# Fitting a minibinder to a T9SS C-terminal target domain

A lysine lies among isoleucines and aromatic rings on the strands of this target, a T9SS C-terminal target domain-containing protein from Ignavibacteriales. The binder is a 70-residue helical miniprotein. All structures and binding effects here are model predictions, and experiments might show something different.

Target sequence: MFIDDIELSMDVSSDVRDDVNINSFELKQNYPNPFNPSTVISYSIPQNAFVTLKVYNILGNEVSTLVNEQKAAGNYSVTFNASQLSTGIYFYTLQSGNYSETKKLILMK

Starting binder: DPPPGKQSRARYRYLLADLEESLEELERLGLEGFAKEEPDMSPREAKTMYERILTAYREAIRIIKAELAQ

Here is the predicted structure of the unmutated complex.
């Protein structure tokens, strides 16, 4: 649906490469996007690591922590429920060690 | 990208550039292009959603520009 580093098409693929071929951390665009009030954020972890996935508003204030734990290598999904948040653009960041990747999501109440 | 927290001016400039690029692409796509990518929406629904998305980008850009102006 969106353009830019938010892809113009809705990406609905379920990732089946959660075993031997995971080569890097990856943060995927949330689906659906825009969303109301829930969306799914998918990501990949290439080796056992401590991982955070947090959501921030435009001003950089953290509004949610979705992942904050040690994760084995694999492909993962987590649901973000934004029922208590206002319409707008938010950022979500996957971080582990020196890796950090941020994407944006659009909440449309 | 470092995690957001207390934002630096460099971080705000990065976010602004990213948001402006997204808005330009959405504007170039136009309502007709957007509606073609959403065939399950009625024309009225597509117009409303397209306009709301534009508004969300424009508001985010306004907020970050205000932060950079301080």
């Amino acid at each position: 649906m969106f353009i830019d580093d938010i892809e113009l098409s809705m990406d609905v693929s379920s990732d089946v490469r959660d075993d031997v071929n995971i080569n890097s951390f990856e943060l995927k665009q949330n689906y659906p996007n825009p969303f109301n009030p829930s969306t799914v954020i998918s990501y990949s972890i290439p080796q056992n690591a401590f991982v955070t996935l947090k959501v921030y508003n435009i001003l950089g204030n953290e509004v949610s922590t979705l992942v904050n734990e040690q994760k084995a290598a694999g492909n993962y999904s987590v649901t973000f429920n934004a029922s208590q948040l206002s319409t707008g653009i938010y950022f979500y960041t996957l971080q582990s060690g020196n890796y950090s990747e941020t994407k944006k999501l659009i909440l449309m109440k | 990208d470092p995690p957001p927290g207390k934002q630096s001016r460099a971080r705000y400039r990065y976010l602004l550039a990213d948001l402006e690029e997204s808005l330009e692409e959405l504007e170039r796509l136009g309502l007709e292009g957007f509606a073609k990518e959403e065939p399950d929406m009625s024309p009225r629904e597509a117009k409303t959603m397209y306009e709301r998305i534009l508004t969300a980008y424009r508001e985010a850009i306004r907020i970050i520009k205000a932060e950079l102006a301080q």

Each mutant makes its replacements in the incumbent, the best design so far, and is compared with it.

## Helix 1 and the leading loop

Q: What does S22A/L26T do to the starting binder?

A: Predicted affinity falls sharply, so the starting design stays. In helix 1, Ala22 lacks the hydroxyl that hydrogen-bonds to target Lys104, and the shorter, more polar Thr26 loses leucine's contact with target Ile3. Binder Ile53 also leaves target Met108. Either replacement could be responsible.

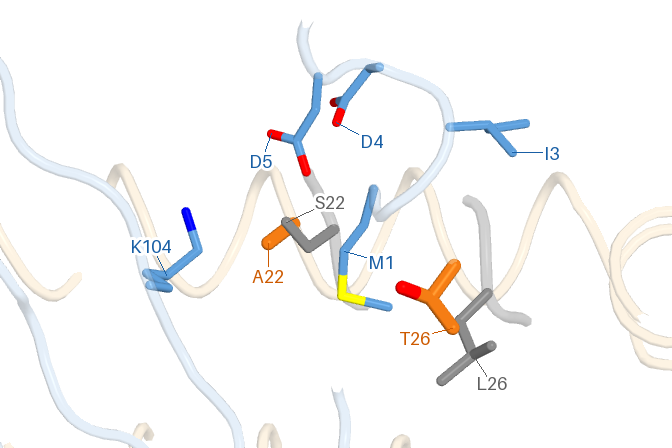
S22A/L26T near target Ile3 and Lys104, with old side chains gray, new ones orange and target residues blue. Dashes in these pictures mark polar contacts in a single prediction; only those that persist from model to model count as bonds in the text.

Q: How does P4M/L29F fare?

A: It ranks better and becomes the incumbent. In the leading loop, Met4 only grazes target Tyr56, where proline sits snugly. In helix 1, however, Phe29 covers target Phe2 and Ile3, whereas leucine just brushes Ile3. Binder Ile53 gains contact with target Ile6, and binder Tyr57 a hydrogen bond to target Asp5. The ring's broader hydrophobic surface is a plausible cause, though it is not tested alone.

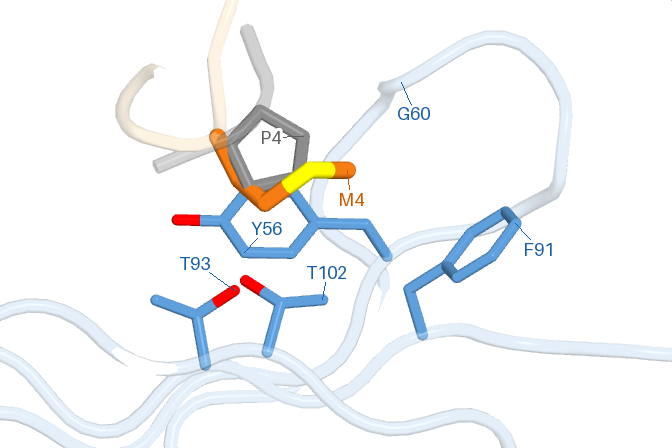
P4M beside target Tyr56, Gly60 and Phe91.

## The end of helix 1 and the face of helix 3

Q: What follows from F29Y/Y57N?

A: The mutant ranks far lower and is set aside. In the incumbent, Tyr57 of helix 3 lies against target Ile89 and Ile106 while hydrogen-bonding to target Asp5. Asparagine offers much less hydrophobic surface, and Tyr29 adds a hydroxyl to the ring covering target Phe2 and Ile3. The mutant cannot be placed reliably, so its contacts are unknown.

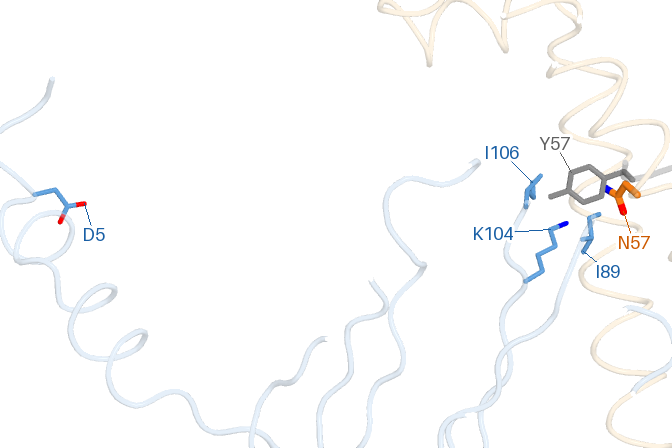
Y57N with target Asp5, Ile89, Lys104 and Ile106.

Q: And F29Y/Y57I?

A: This too is predicted to diminish binding greatly, and the incumbent stays. Isoleucine is hydrophobic but lacks tyrosine's reach and hydroxyl, and again no dependable placement emerges. Losing binder Tyr57 is a likely cause, but both mutants also carry F29Y.

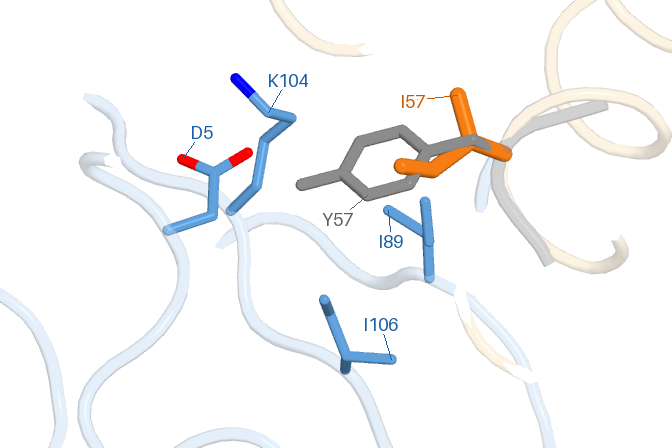
Y57I laid onto the incumbent's pose, with target Asp5, Ile89 and Ile106.

Q: What about I53M/E67V, both in helix 3?

A: It ranks worse and is dropped. Met53 keeps isoleucine's contacts with target Pro34 and Met108 but loses Ile6. Val67 scarcely reaches target Leu59, against which the longer glutamate rests, and binder Phe29 slips off target Ile3. Looser packing may explain the result.

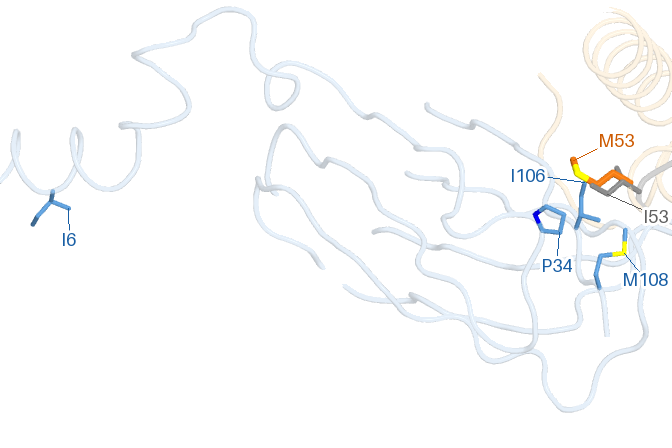
I53M among target Ile6, Pro34 and Met108.

## The aromatic patch and the target's lysine

Q: How does Q7F/D18S compare?

A: Predicted affinity rises, and this mutant takes over as incumbent. In the leading loop, Gln7 contacts only target Gly60, while Phe7 also reaches target Tyr56 and Phe91, a natural setting for a ring. In helix 1, Ser18 replaces aspartate's salt bridge to target Lys104 with a hydrogen bond. Aromatic packing may drive the gain, but the binder also shifts, and neither replacement is isolated.

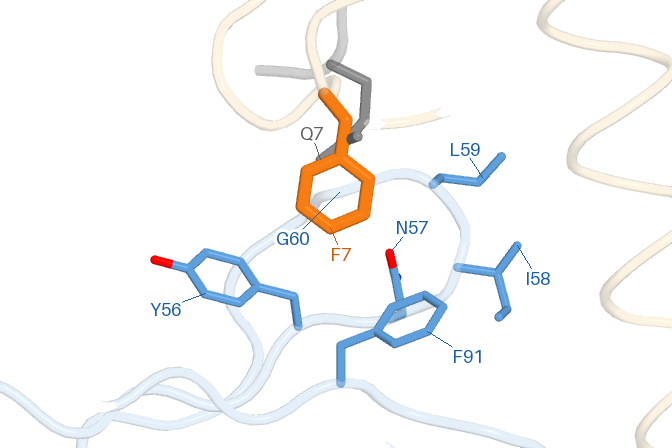
Q7F with target Tyr56, Gly60 and Phe91.

## Around the rim

Q: What happens with E37M/E38F?

A: The rank is essentially unchanged, so neither is kept. Binder Glu37 in helix 2 and Glu38 in the following loop have no lasting target contact. Both hydrophobic replacements meet target Ile6 and Leu8, yet this extra packing brings no predicted benefit.

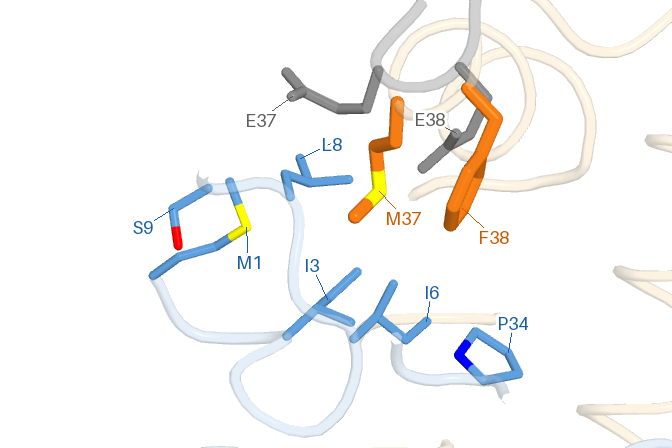
E37M/E38F beside target Ile6 and Leu8.

Q: Where does R11Q/L26E land?

A: It ranks level with the incumbent, which stays. In helix 1, Gln11 gives up arginine's hydrogen bond to target Thr102, while binder Phe7 gains contact with target Leu59. Position 26 no longer engages the target, as leucine or glutamate, which may be why it accepts a charge.

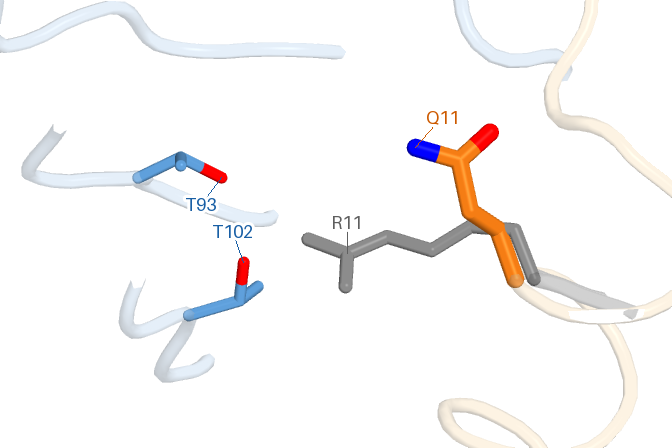
R11Q near target Thr93 and Thr102.

Q: What is the effect of E37Y/E38M?

A: Predicted affinity holds steady, and the pair is not adopted. Unlike the glutamates, Tyr37 lies against target Met1 and Ile6, hydrogen-bonding to the Ile6 backbone, and Met38 meets target Leu8. Binder Arg11 also bonds to target Thr93. The contacts do not explain the flat result.

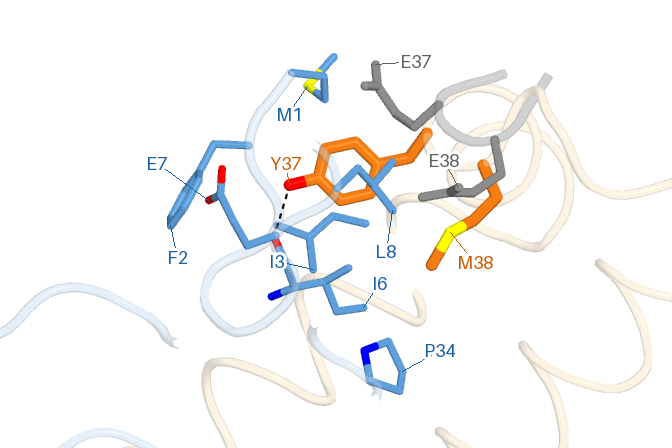
E37Y/E38M with target Met1, Ile6 and Leu8.

Q: How about G5A/A60G?

A: Its rank hardly moves, and the incumbent remains. In the leading loop, Ala5 skims target Leu59, Gly60 and Asn61, as glycine does. In helix 3, Gly60 lacks the methyl that rests on target Ile58 and Ile89, and binder Ala56 also loses Ile89. Binder Phe7 picks up target Leu59, perhaps compensating.

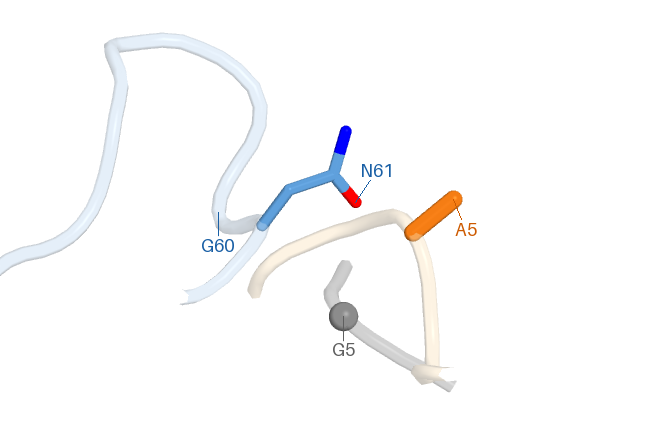
G5A next to target Gly60 and Asn61.

Q: What comes of S22K/E38Q?

A: It is expected to reduce affinity greatly and is discarded. Binder Ser22 now only brushes target Lys104, while Lys22 makes glancing contact with target Asp4 and Asp5. Gln38 gains contact with target Leu8. Since position 38 tolerates other replacements, suspicion falls on the long, positive Lys22, which may crowd or repel target Lys104.

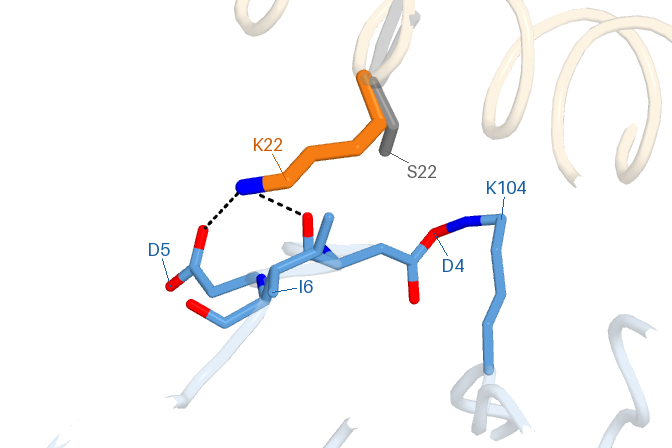
S22K with target Asp4, Asp5 and Lys104.

Q: How does L26I/E38K rank?

A: Neither higher nor lower to any real degree, so nothing carries forward. Ile26 stays clear of the target, like leucine, and Lys38 merely grazes target Asn33. Binder Arg11 gains a hydrogen bond to target Thr93, while binder Ile53 loses target Met108. Both replaced positions seem peripheral.

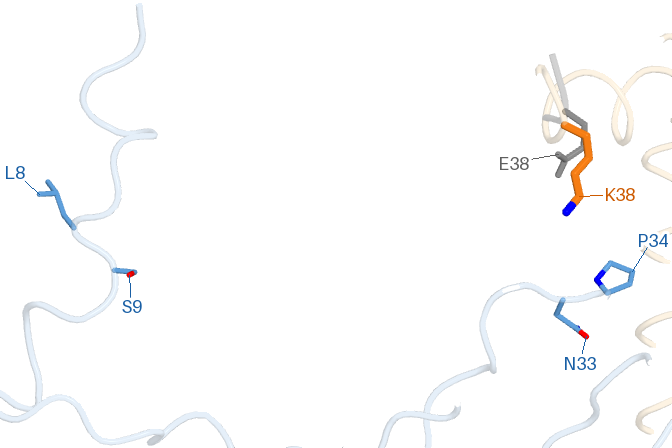
E38K near target Leu8, Asn33 and Pro34.

Q: And R11F/E38R?

A: Predicted binding is little changed, leaving the incumbent in place. Phe11 rests against target Thr102 instead of hydrogen-bonding to it, Arg38 finds no regular partner, and the binder shifts. Together with R11Q, this suggests that arginine's bond is dispensable.

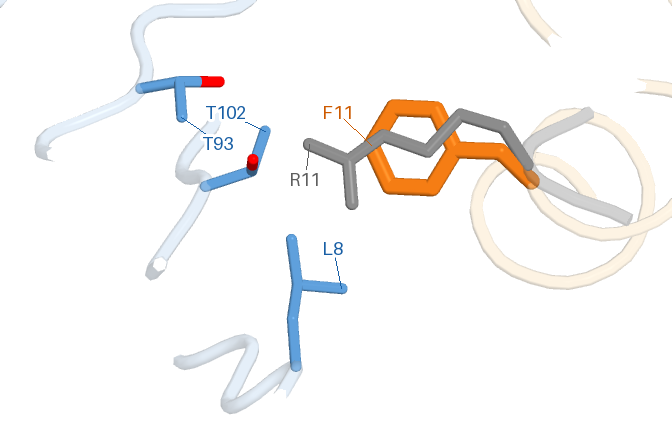
R11F with target Thr93 and Thr102.

## Over the target's Ile58, Ile89 and Phe91

Q: What does L15S/I64V do?

A: Predicted affinity falls, and the mutant is dropped. In helix 1, Ser15 still touches target Phe91, but is small and polar where leucine offers a hydrophobic surface. In helix 3, Val64 is a carbon short of isoleucine and nearly loses target Ile58. Binder Arg11 also lets go of target Thr102. Thinner hydrophobic cover is a reasonable explanation.

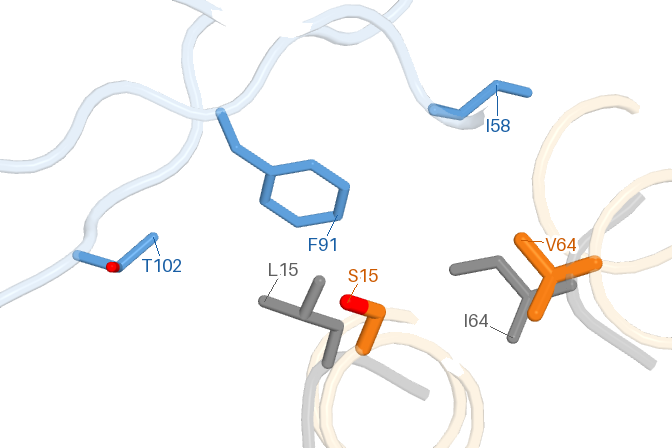
L15S/I64V with target Ile58 and Phe91.

Q: What is the outcome of L19M/R52T?

A: It ranks much worse and is not kept. In helix 1, Met19 retains leucine's contacts with target Ile89, Phe91 and Lys104. In helix 3, Thr52 still meets target Met108 but loses arginine's hydrogen bond to the backbone of target Lys109. Binder Ile53 leaves Met108, and binder Glu25 nears the like-charged target Asp4, although binder Arg11 gains a bond to target Thr93. Losing arginine's reach may matter, but a poorer fit of methionine cannot be excluded.

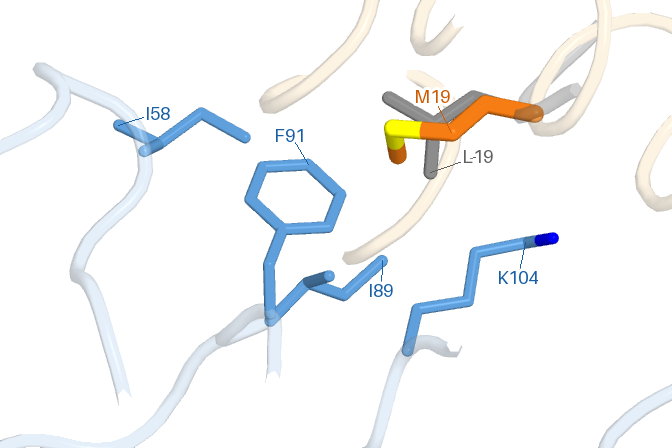
L19M among target Ile89, Phe91 and Lys104.

Q: How does G5W/A56V perform?

A: It ranks alongside the incumbent, which stays. Despite its bulk, Trp5 only skims the target loop from Leu59 to Asn61. In helix 3, Val56 extends alanine's contact with target Ile89 to Gly88 and Met108, apparently finding room without adding predicted affinity.

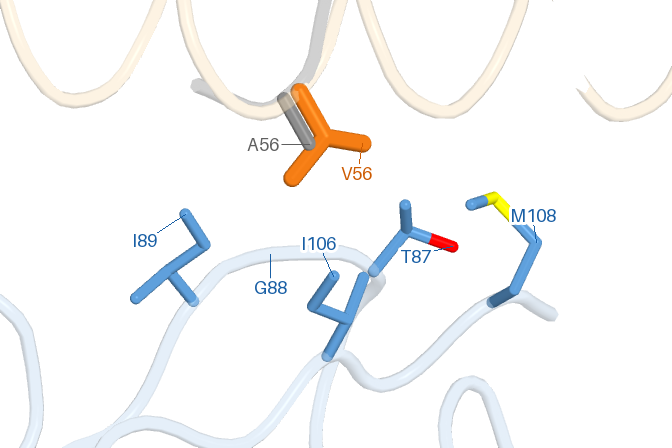
A56V with target Gly88, Ile89 and Met108.

Q: What about K6L/A56V?

A: Predicted affinity shows no clear change, and the incumbent is retained. In the leading loop, Leu6 brushes target Leu59 and Gly60 as lysine does, plus Asn61. Val56 again meets target Gly88, Ile89 and Met108, and now Ile106 too. Valine thus appears tolerated in both pairings.

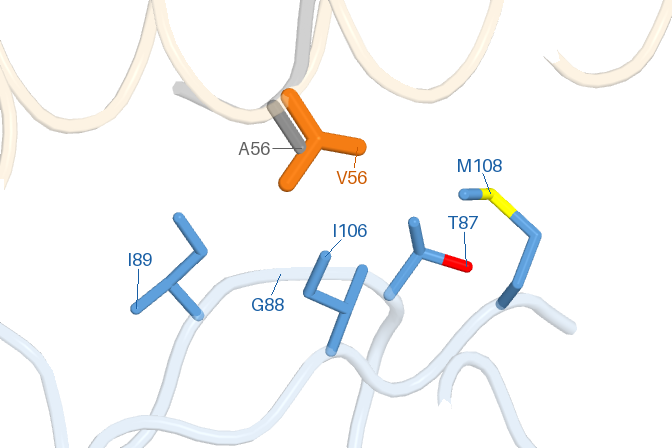
A56V beside target Ile89, Ile106 and Met108.

## The whole interface

The best design carries P4M/Q7F/D18S/L29F. It ranks far higher than the start, and its interface is predicted with confidence.

Final binder: DPPMGKFSRARYRYLLASLEESLEELERFGLEGFAKEEPDMSPREAKTMYERILTAYREAIRIIKAELAQ

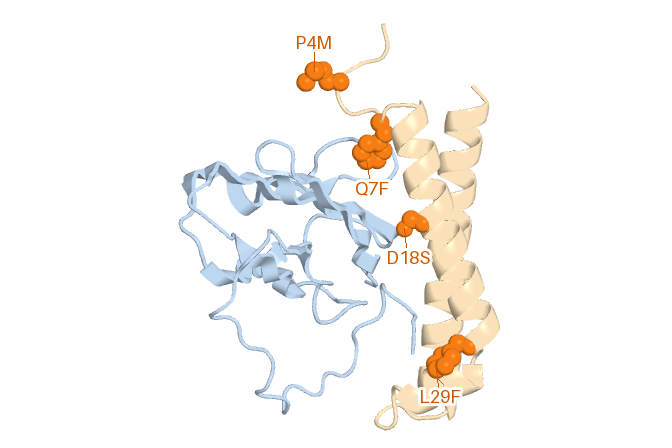
The final complex, with the target pale blue, the binder pale orange and side chains that differ from the start as orange spheres.

The predictions favor broad hydrophobic cover of target Ile58, Ile89, Phe91, Ile106 and Met108, supplied by binder Leu15, Leu19, Ile53, Tyr57 and Ile64, with alanines at 56 and 60. They also favor a ring at each end of helix 1: binder Phe7 against target Tyr56, Gly60 and Phe91, and binder Phe29 at the target's N-terminus, finally on Met1. Each arrives with a second replacement, so its own share is uncertain.

Near target Lys104, the favored design has small polar serines at binder positions 18 and 22. Long side chains serve helix 3, where Arg52 reaches the target Lys109 backbone and Glu67 rests on target Leu59. Binder Tyr12 hydrogen-bonds to the backbone of target Ile58 and Leu59, though it is never varied.

Judging from paired replacements, the predictions disfavor shrinking binder positions 15, 52, 57, 64 or 67, putting alanine or lysine at 22, and possibly methionine at 19 or 53 or tyrosine at 29. Changes at binder positions 5, 6, 11, 37 and 38 bring little predicted reward, even when they add contacts.